Scientist: The target is bis(5'-nucleosyl)-tetraphosphatase [asymmetrical]: MAVRACGLIVFRLLANCVPPKDNIEYLLLQTSYGKHHWTPPKGHVDPGEDDLTTALRETQEEAGLTAEHLRVIDGFVQQLRYEVQGKPKEVLYWLAELRDPETELTLSDEHQDYRWARLEDACSLAQYKDMQDTLRAAHQYLETWKHKQ

The starting antibody Fv, numbered sequentially along its heavy (H:) and light (L:) chains, is: VH: EVQLQESGPSLVKPSQTLSLTCSVTGDSISSGLWSWIRKFPGNKLEYMGYINSRGGTHYHPSLKSRISITRDTSKNQYYLQLNSVTTEDTATYYCARLSKGYWGQGTSVTVSS VL: DIVLTQSPATLSVTPGDSVSLSCRASQSILKFLHWYQQKSHESPRLLIKYASTLMSGIPSRFSGSGSGTDFTLSINSVETEDFGMYFCQQAFSATYTFGGGTKLEIK

Colleague: Every structure and binding outcome here is a prediction from a modeled interface, not a measurement.

Scientist: L:Ala94, in CDR-L3, only grazes target Thr66, Glu68 and His69. What does L:A94V do?

Colleague: Predicted affinity is much lower, and the variant has no reliable bound arrangement. Valine branches close to the backbone, so it may need more room than this spot offers. The starting design remains the current lead.

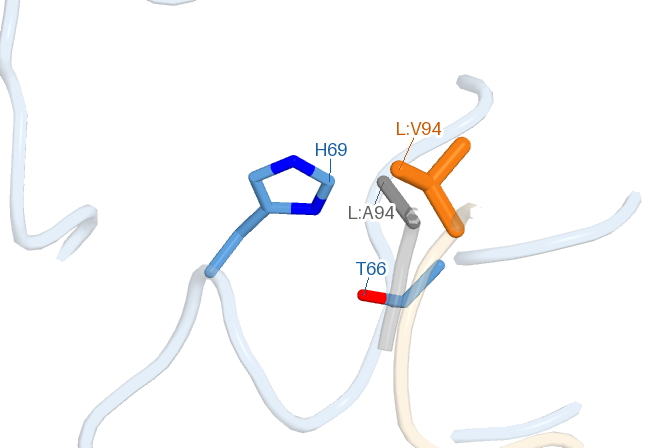
L:A94V is shown near target Thr66 and His69, with the old side chain gray, the new one orange and target residues blue. Each close-up shows one of several predicted models, with close polar atoms joined by dashes; only those that persist from model to model count as bonds in the text.

Scientist: What about L:F32P with L:S93G? L:Phe32, in CDR-L1, rests against target Leu56, Arg57, Gln60 and Ala67, while L:Ser93 hydrogen-bonds to target Glu68.

Colleague: The pair is predicted to destabilize the complex greatly, leaving its geometry uncertain. Removing both an aromatic surface and a hydrogen-bonding hydroxyl could explain that, as could altered loop shapes, but the effects cannot be separated.

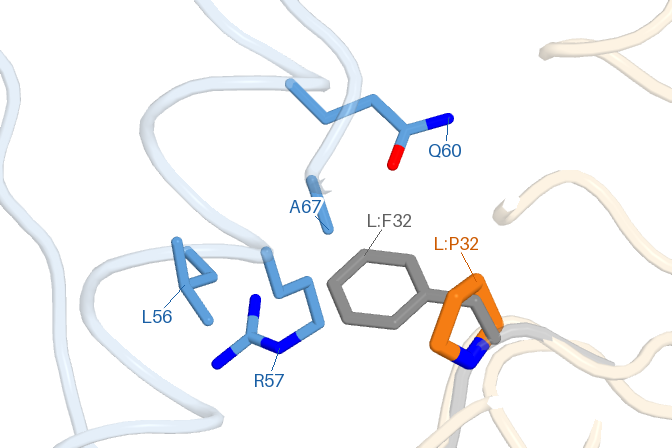
L:F32P is overlaid on the earlier design's pose beside target Leu56, Arg57, Gln60 and Ala67.

Scientist: How about H:R54Y with L:A91D? H:Arg54, in CDR-H2, has no consistent target partner, and the backbone of L:Ala91 hydrogen-bonds to target Gln60.

Colleague: This is a far poorer predicted binder, with no dependable placement on the target. Aspartate could in principle keep the backbone bond, but burying its charge may be costly. The tyrosine could also be responsible.

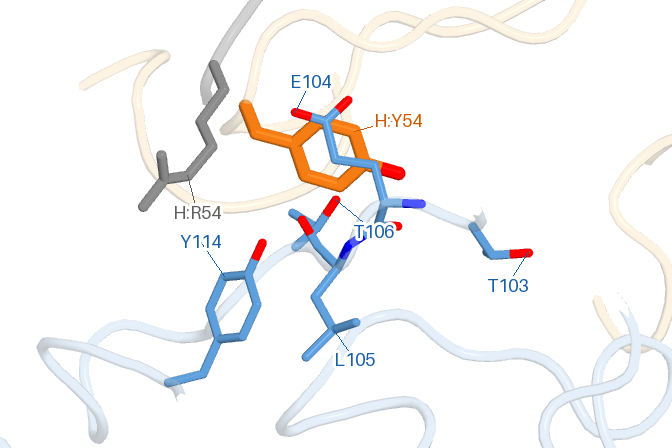
H:R54Y is overlaid on the earlier design's pose near target Glu104, Leu105, Thr106 and Tyr114.

Scientist: In CDR-H1, H:Gly32 brushes target Leu107, and in CDR-H2, H:Asn52 lies against target Thr106. What happens with H:G32K and H:N52D?

Colleague: Together they are predicted to diminish binding. H:Asp52 stays against target Thr106 and adds a hydrogen bond to it, while H:Lys32 just reaches target Ser108. Those contacts do not explain the decline, though neither new charge gains an oppositely charged target partner.

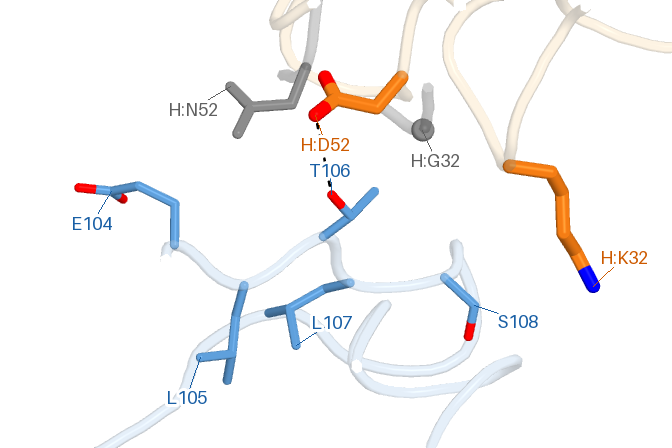
H:N52D and H:G32K appear along the target loop from Glu104 to Ser108.

Scientist: And H:G32N with H:G56L? These glycines make only glancing contact, H:Gly32 with target Leu107 and H:Gly56, in CDR-H2, with target Glu104.

Colleague: Predicted affinity is higher, so this variant becomes the current lead and both substitutions carry forward. H:Asn32 has no persistent contact, and H:Leu56 only skims target Glu104, so the contacts leave the gain unexplained. Replacing flexible glycines may steady the loops, but neither substitution can be credited alone.

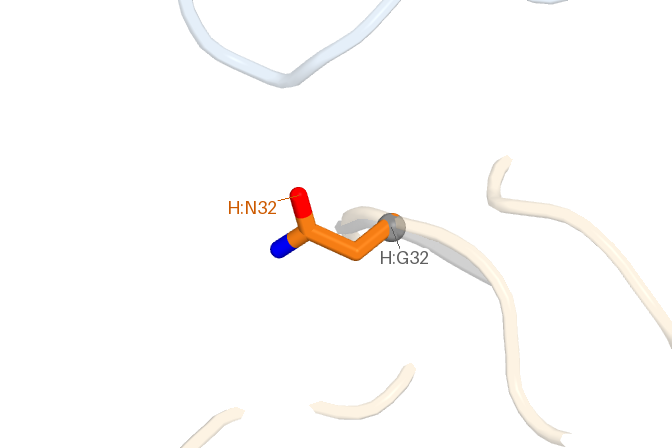
H:G32N is shown with the old binder overlaid on the new pose and no target residue close enough to draw.

Scientist: In this lead, H:Ser53 of CDR-H2 hydrogen-bonds to the backbone of target Leu107, and L:Ser93 both touches and hydrogen-bonds to target Glu68. What comes of H:S53R with L:S93G?

Colleague: They are predicted to diminish binding sharply, and no trustworthy pose emerges. Arginine may be too long for a site so near the target backbone, while glycine gives up the hydroxyl that suits target Glu68. Both variants containing L:S93G fare badly, although neither isolates it.

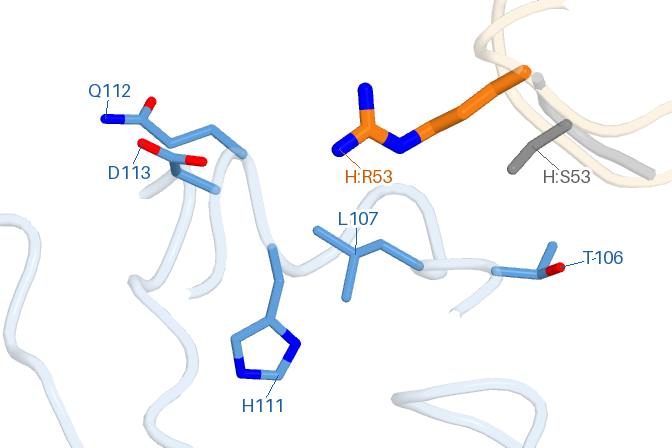
H:S53R is shown with target Thr106, Leu107, His111, Gln112 and Asp113.

Scientist: L:Tyr50, in CDR-L2, leans on target Arg57. How does L:Y50H fare?

Colleague: It is a much poorer predicted binder, whose position on the target is unresolved. A broad tyrosine ring is a good partner for arginine. Histidine is smaller and less electron-rich, so it probably cannot provide the same support.

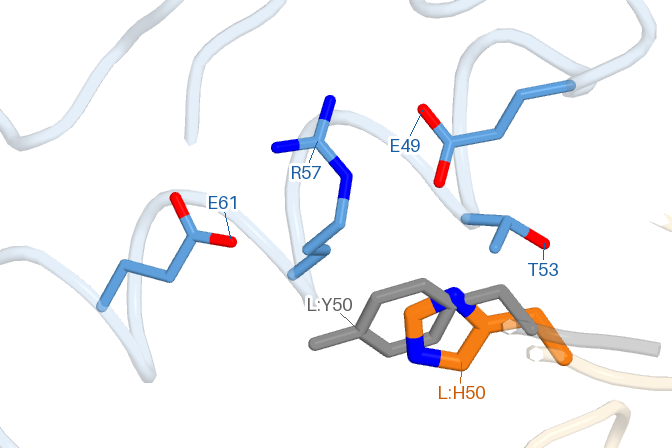
L:Y50H appears beside target Glu49, Thr53, Arg57 and Glu61.

Scientist: L:Leu30, in CDR-L1, lightly contacts target Leu56 and Ala67. What does L:L30F change?

Colleague: Predicted affinity is lower. L:Phe30 finds no lasting contact, and L:Phe32 loses its packing against target Arg57. Elsewhere, H:Asn52 gains a hydrogen bond to the backbone of target Leu105, and L:Lys31 settles against target Thr53. The larger ring may shift CDR-L1 at a cost those gains do not cover.

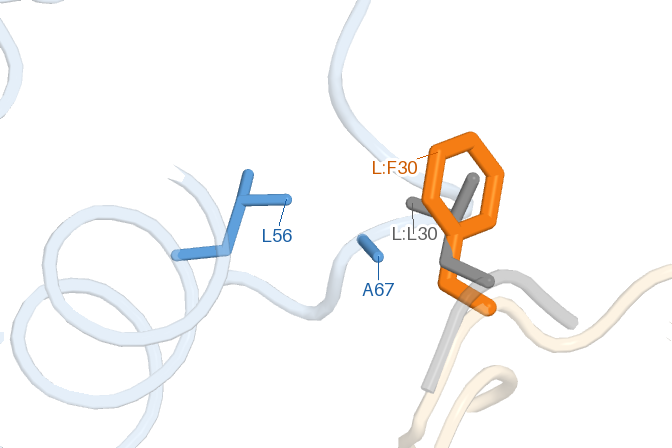
L:L30F is shown near target Leu56 and Ala67.

Scientist: Suppose L:F32V is combined with L:A94P. In the current lead, L:Phe32 sits against target Leu56, Arg57 and Ala67, and L:Ala94 grazes target Thr66 and Glu68.

Colleague: That combination is predicted to destabilize the complex severely, and new contacts cannot be assigned with confidence. Valine probably cannot span the helical surface that phenylalanine covers, and proline may distort CDR-L3. Either could account for the loss.

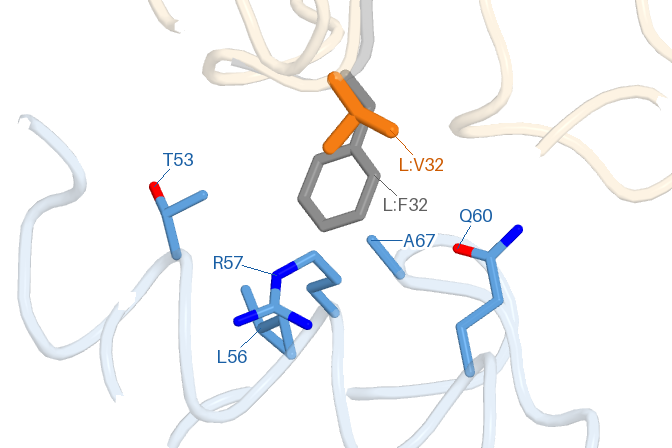
L:F32V is overlaid on the earlier design's pose beside target Thr53, Leu56, Arg57, Gln60 and Ala67.

Scientist: L:Tyr96, in CDR-L3, has only marginal contact with target Gln60. What about L:Y96N?

Colleague: It is predicted to diminish binding. The shorter L:Asn96 has no regular contact with the target. So little contact is lost that the ring may also matter for supporting the binder's own loops.

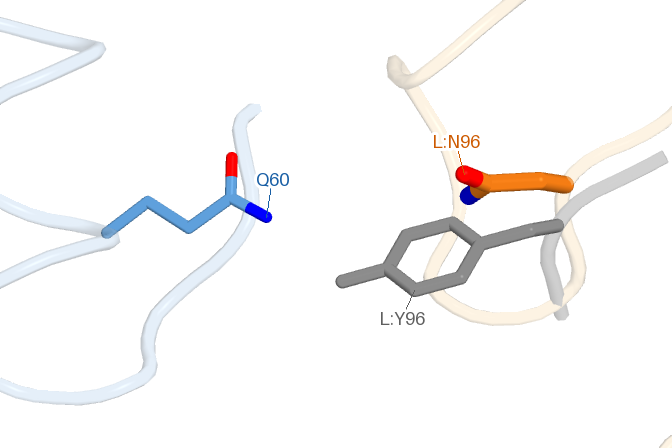
L:Y96N is shown with target Gln60.

Scientist: What follows from L:Y50L plus L:A94S? The tyrosine lies against target Arg57, and the alanine brushes target Thr66 and Glu68.

Colleague: Predicted affinity is far lower, with no well-defined complex. Leucine is hydrophobic but lacks a flat aromatic face. As with histidine, the result suggests that target Arg57 prefers tyrosine, although the serine may contribute here.

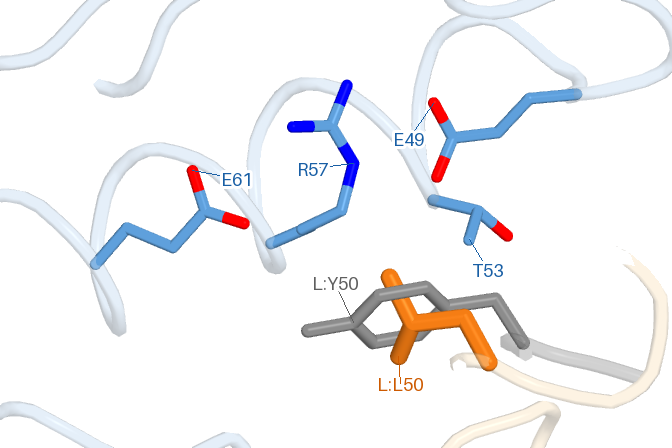
L:Y50L appears near target Glu49, Thr53, Arg57 and Glu61.

Scientist: And L:A94W alone, replacing that same light touch on target Thr66 and Glu68?

Colleague: The variant is a far poorer predicted binder. L:Trp94 presses against target Gly64, Thr66 and His69 and hydrogen-bonds to the Gly64 backbone, while L:Tyr96 gains a hydrogen bond to target Gln60. However, L:Phe32 loses its packing with target Arg57, and L:Ala91 loses its backbone bond to target Gln60. The added bulk seems to displace the established fit, so extra contacts need not mean improvement.

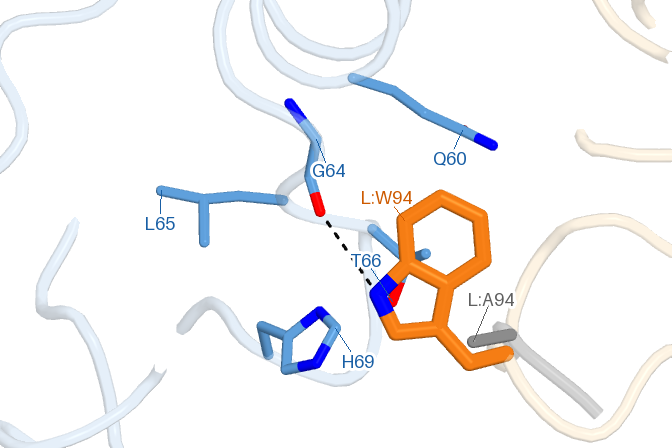
L:A94W is shown among target Gln60, Gly64, Leu65, Thr66 and His69.

Scientist: In the current lead, L:Lys31 of CDR-L1 just reaches target Asp50 and Thr53. What if L:K31F accompanies L:A94D, at the alanine skimming target Thr66 and Glu68?

Colleague: The pair is predicted to diminish binding greatly, and no convincing bound pose results. It removes a positive charge near target Asp50 and adds a negative one near target Glu68, both plausibly unfavorable. Crowding by L:Asp94 is also possible.

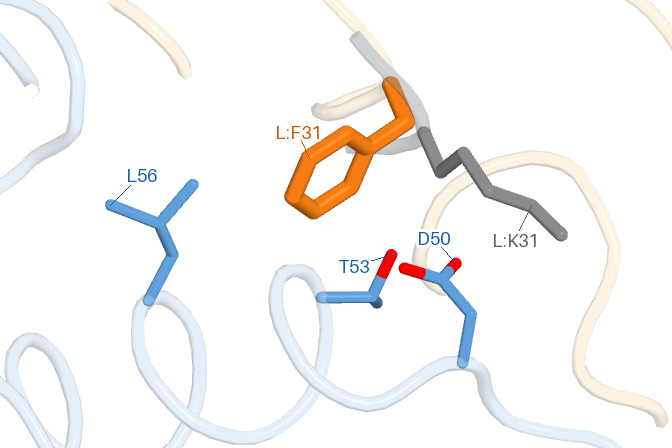
L:K31F appears beside target Asp50, Thr53 and Leu56.

Scientist: What does H:S53D do to the serine that hydrogen-bonds to the backbone of target Leu107?

Colleague: It is predicted to boost binding, and it joins H:G32N and H:G56L in the current lead. H:Asp53 keeps that bond and adds packing against target Thr106 and Leu107. H:Asn52 also gains a hydrogen bond to the backbone of target Leu105, and L:Lys31 closes against target Thr53. A short carboxylate is a good acceptor for a backbone amide, and may seat the loop more snugly.

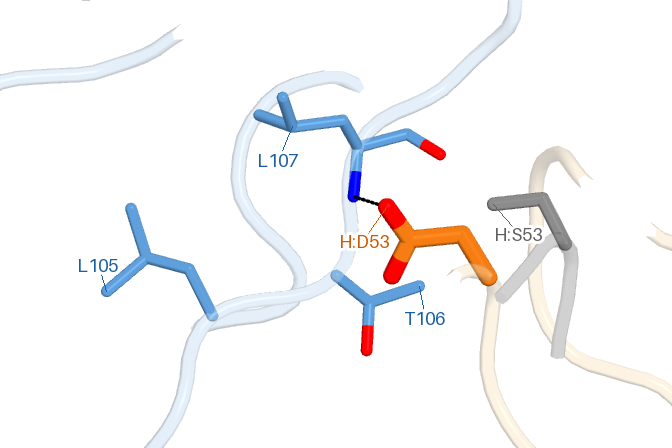
H:S53D is shown with target Leu105, Thr106 and Leu107.

Scientist: With L:Lys31 now resting on target Thr53, how does L:K31H compare?

Colleague: It is predicted to destabilize the complex, so lysine stays. L:His31 forms a hydrogen bond to target Thr53 in place of the packing. Lysine's flexible chain and positive charge may be worth more beside target Asp50.

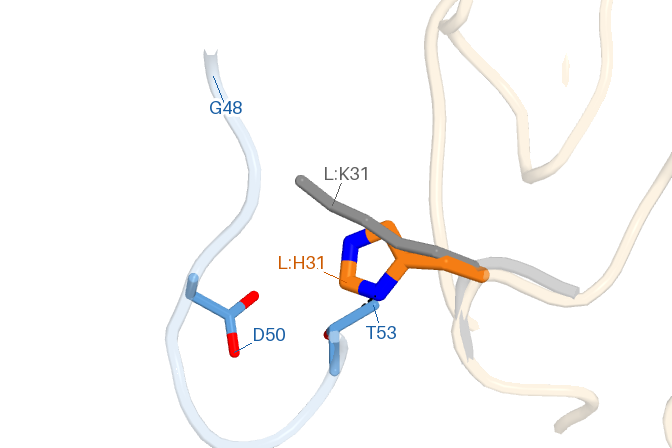
L:K31H appears near target Gly48, Asp50 and Thr53.

Scientist: Which design is best overall?

Colleague: The one carrying H:G32N, H:S53D and H:G56L, with a confidently modeled interface and much higher predicted affinity than the start: VH: EVQLQESGPSLVKPSQTLSLTCSVTGDSISSNLWSWIRKFPGNKLEYMGYINDRGLTHYHPSLKSRISITRDTSKNQYYLQLNSVTTEDTATYYCARLSKGYWGQGTSVTVSS VL: DIVLTQSPATLSVTPGDSVSLSCRASQSILKFLHWYQQKSHESPRLLIKYASTLMSGIPSRFSGSGSGTDFTLSINSVETEDFGMYFCQQAFSATYTFGGGTKLEIK

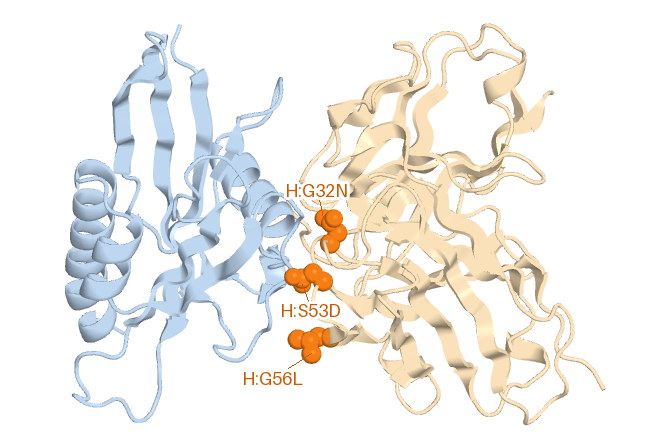
The whole final complex shows the target in pale blue and the binder in pale orange, with side chains that differ from the start as orange spheres.

Scientist: So what does this target want from a binder?

Colleague: On the target's helices, the predictions favor the original light chain. Aromatic L:Phe32 covers target Leu56, Arg57, Gln60 and Ala67, L:Tyr50 meets Arg57, and the long L:Lys31 rests on target Thr53. CDR-L3 supplies hydrogen bonds, from the L:Ala91 backbone to target Gln60, the L:Phe92 backbone to target Thr66 and Glu68, and L:Ser93 to Glu68.

Along the target loop from Glu104 to Asp109, they favor short polar residues that engage its backbone. In the final model, H:Asn52 bonds to target Leu105, while H:Asp53 and the H:Asn32 backbone bond to target Leu107. H:Leu33 and H:Leu56 add packing against target Thr106 and Glu104, respectively. Of the retained substitutions, only H:S53D shows its predicted benefit in isolation.

The predictions argue against enlarging L:Ala94 or L:Leu30, replacing L:Lys31, or shrinking L:Tyr50 or L:Tyr96. Replacing L:Phe32 or L:Ser93 also looks unfavorable, though that evidence comes only from paired substitutions. They favor new contacts that leave the light chain's existing fit intact.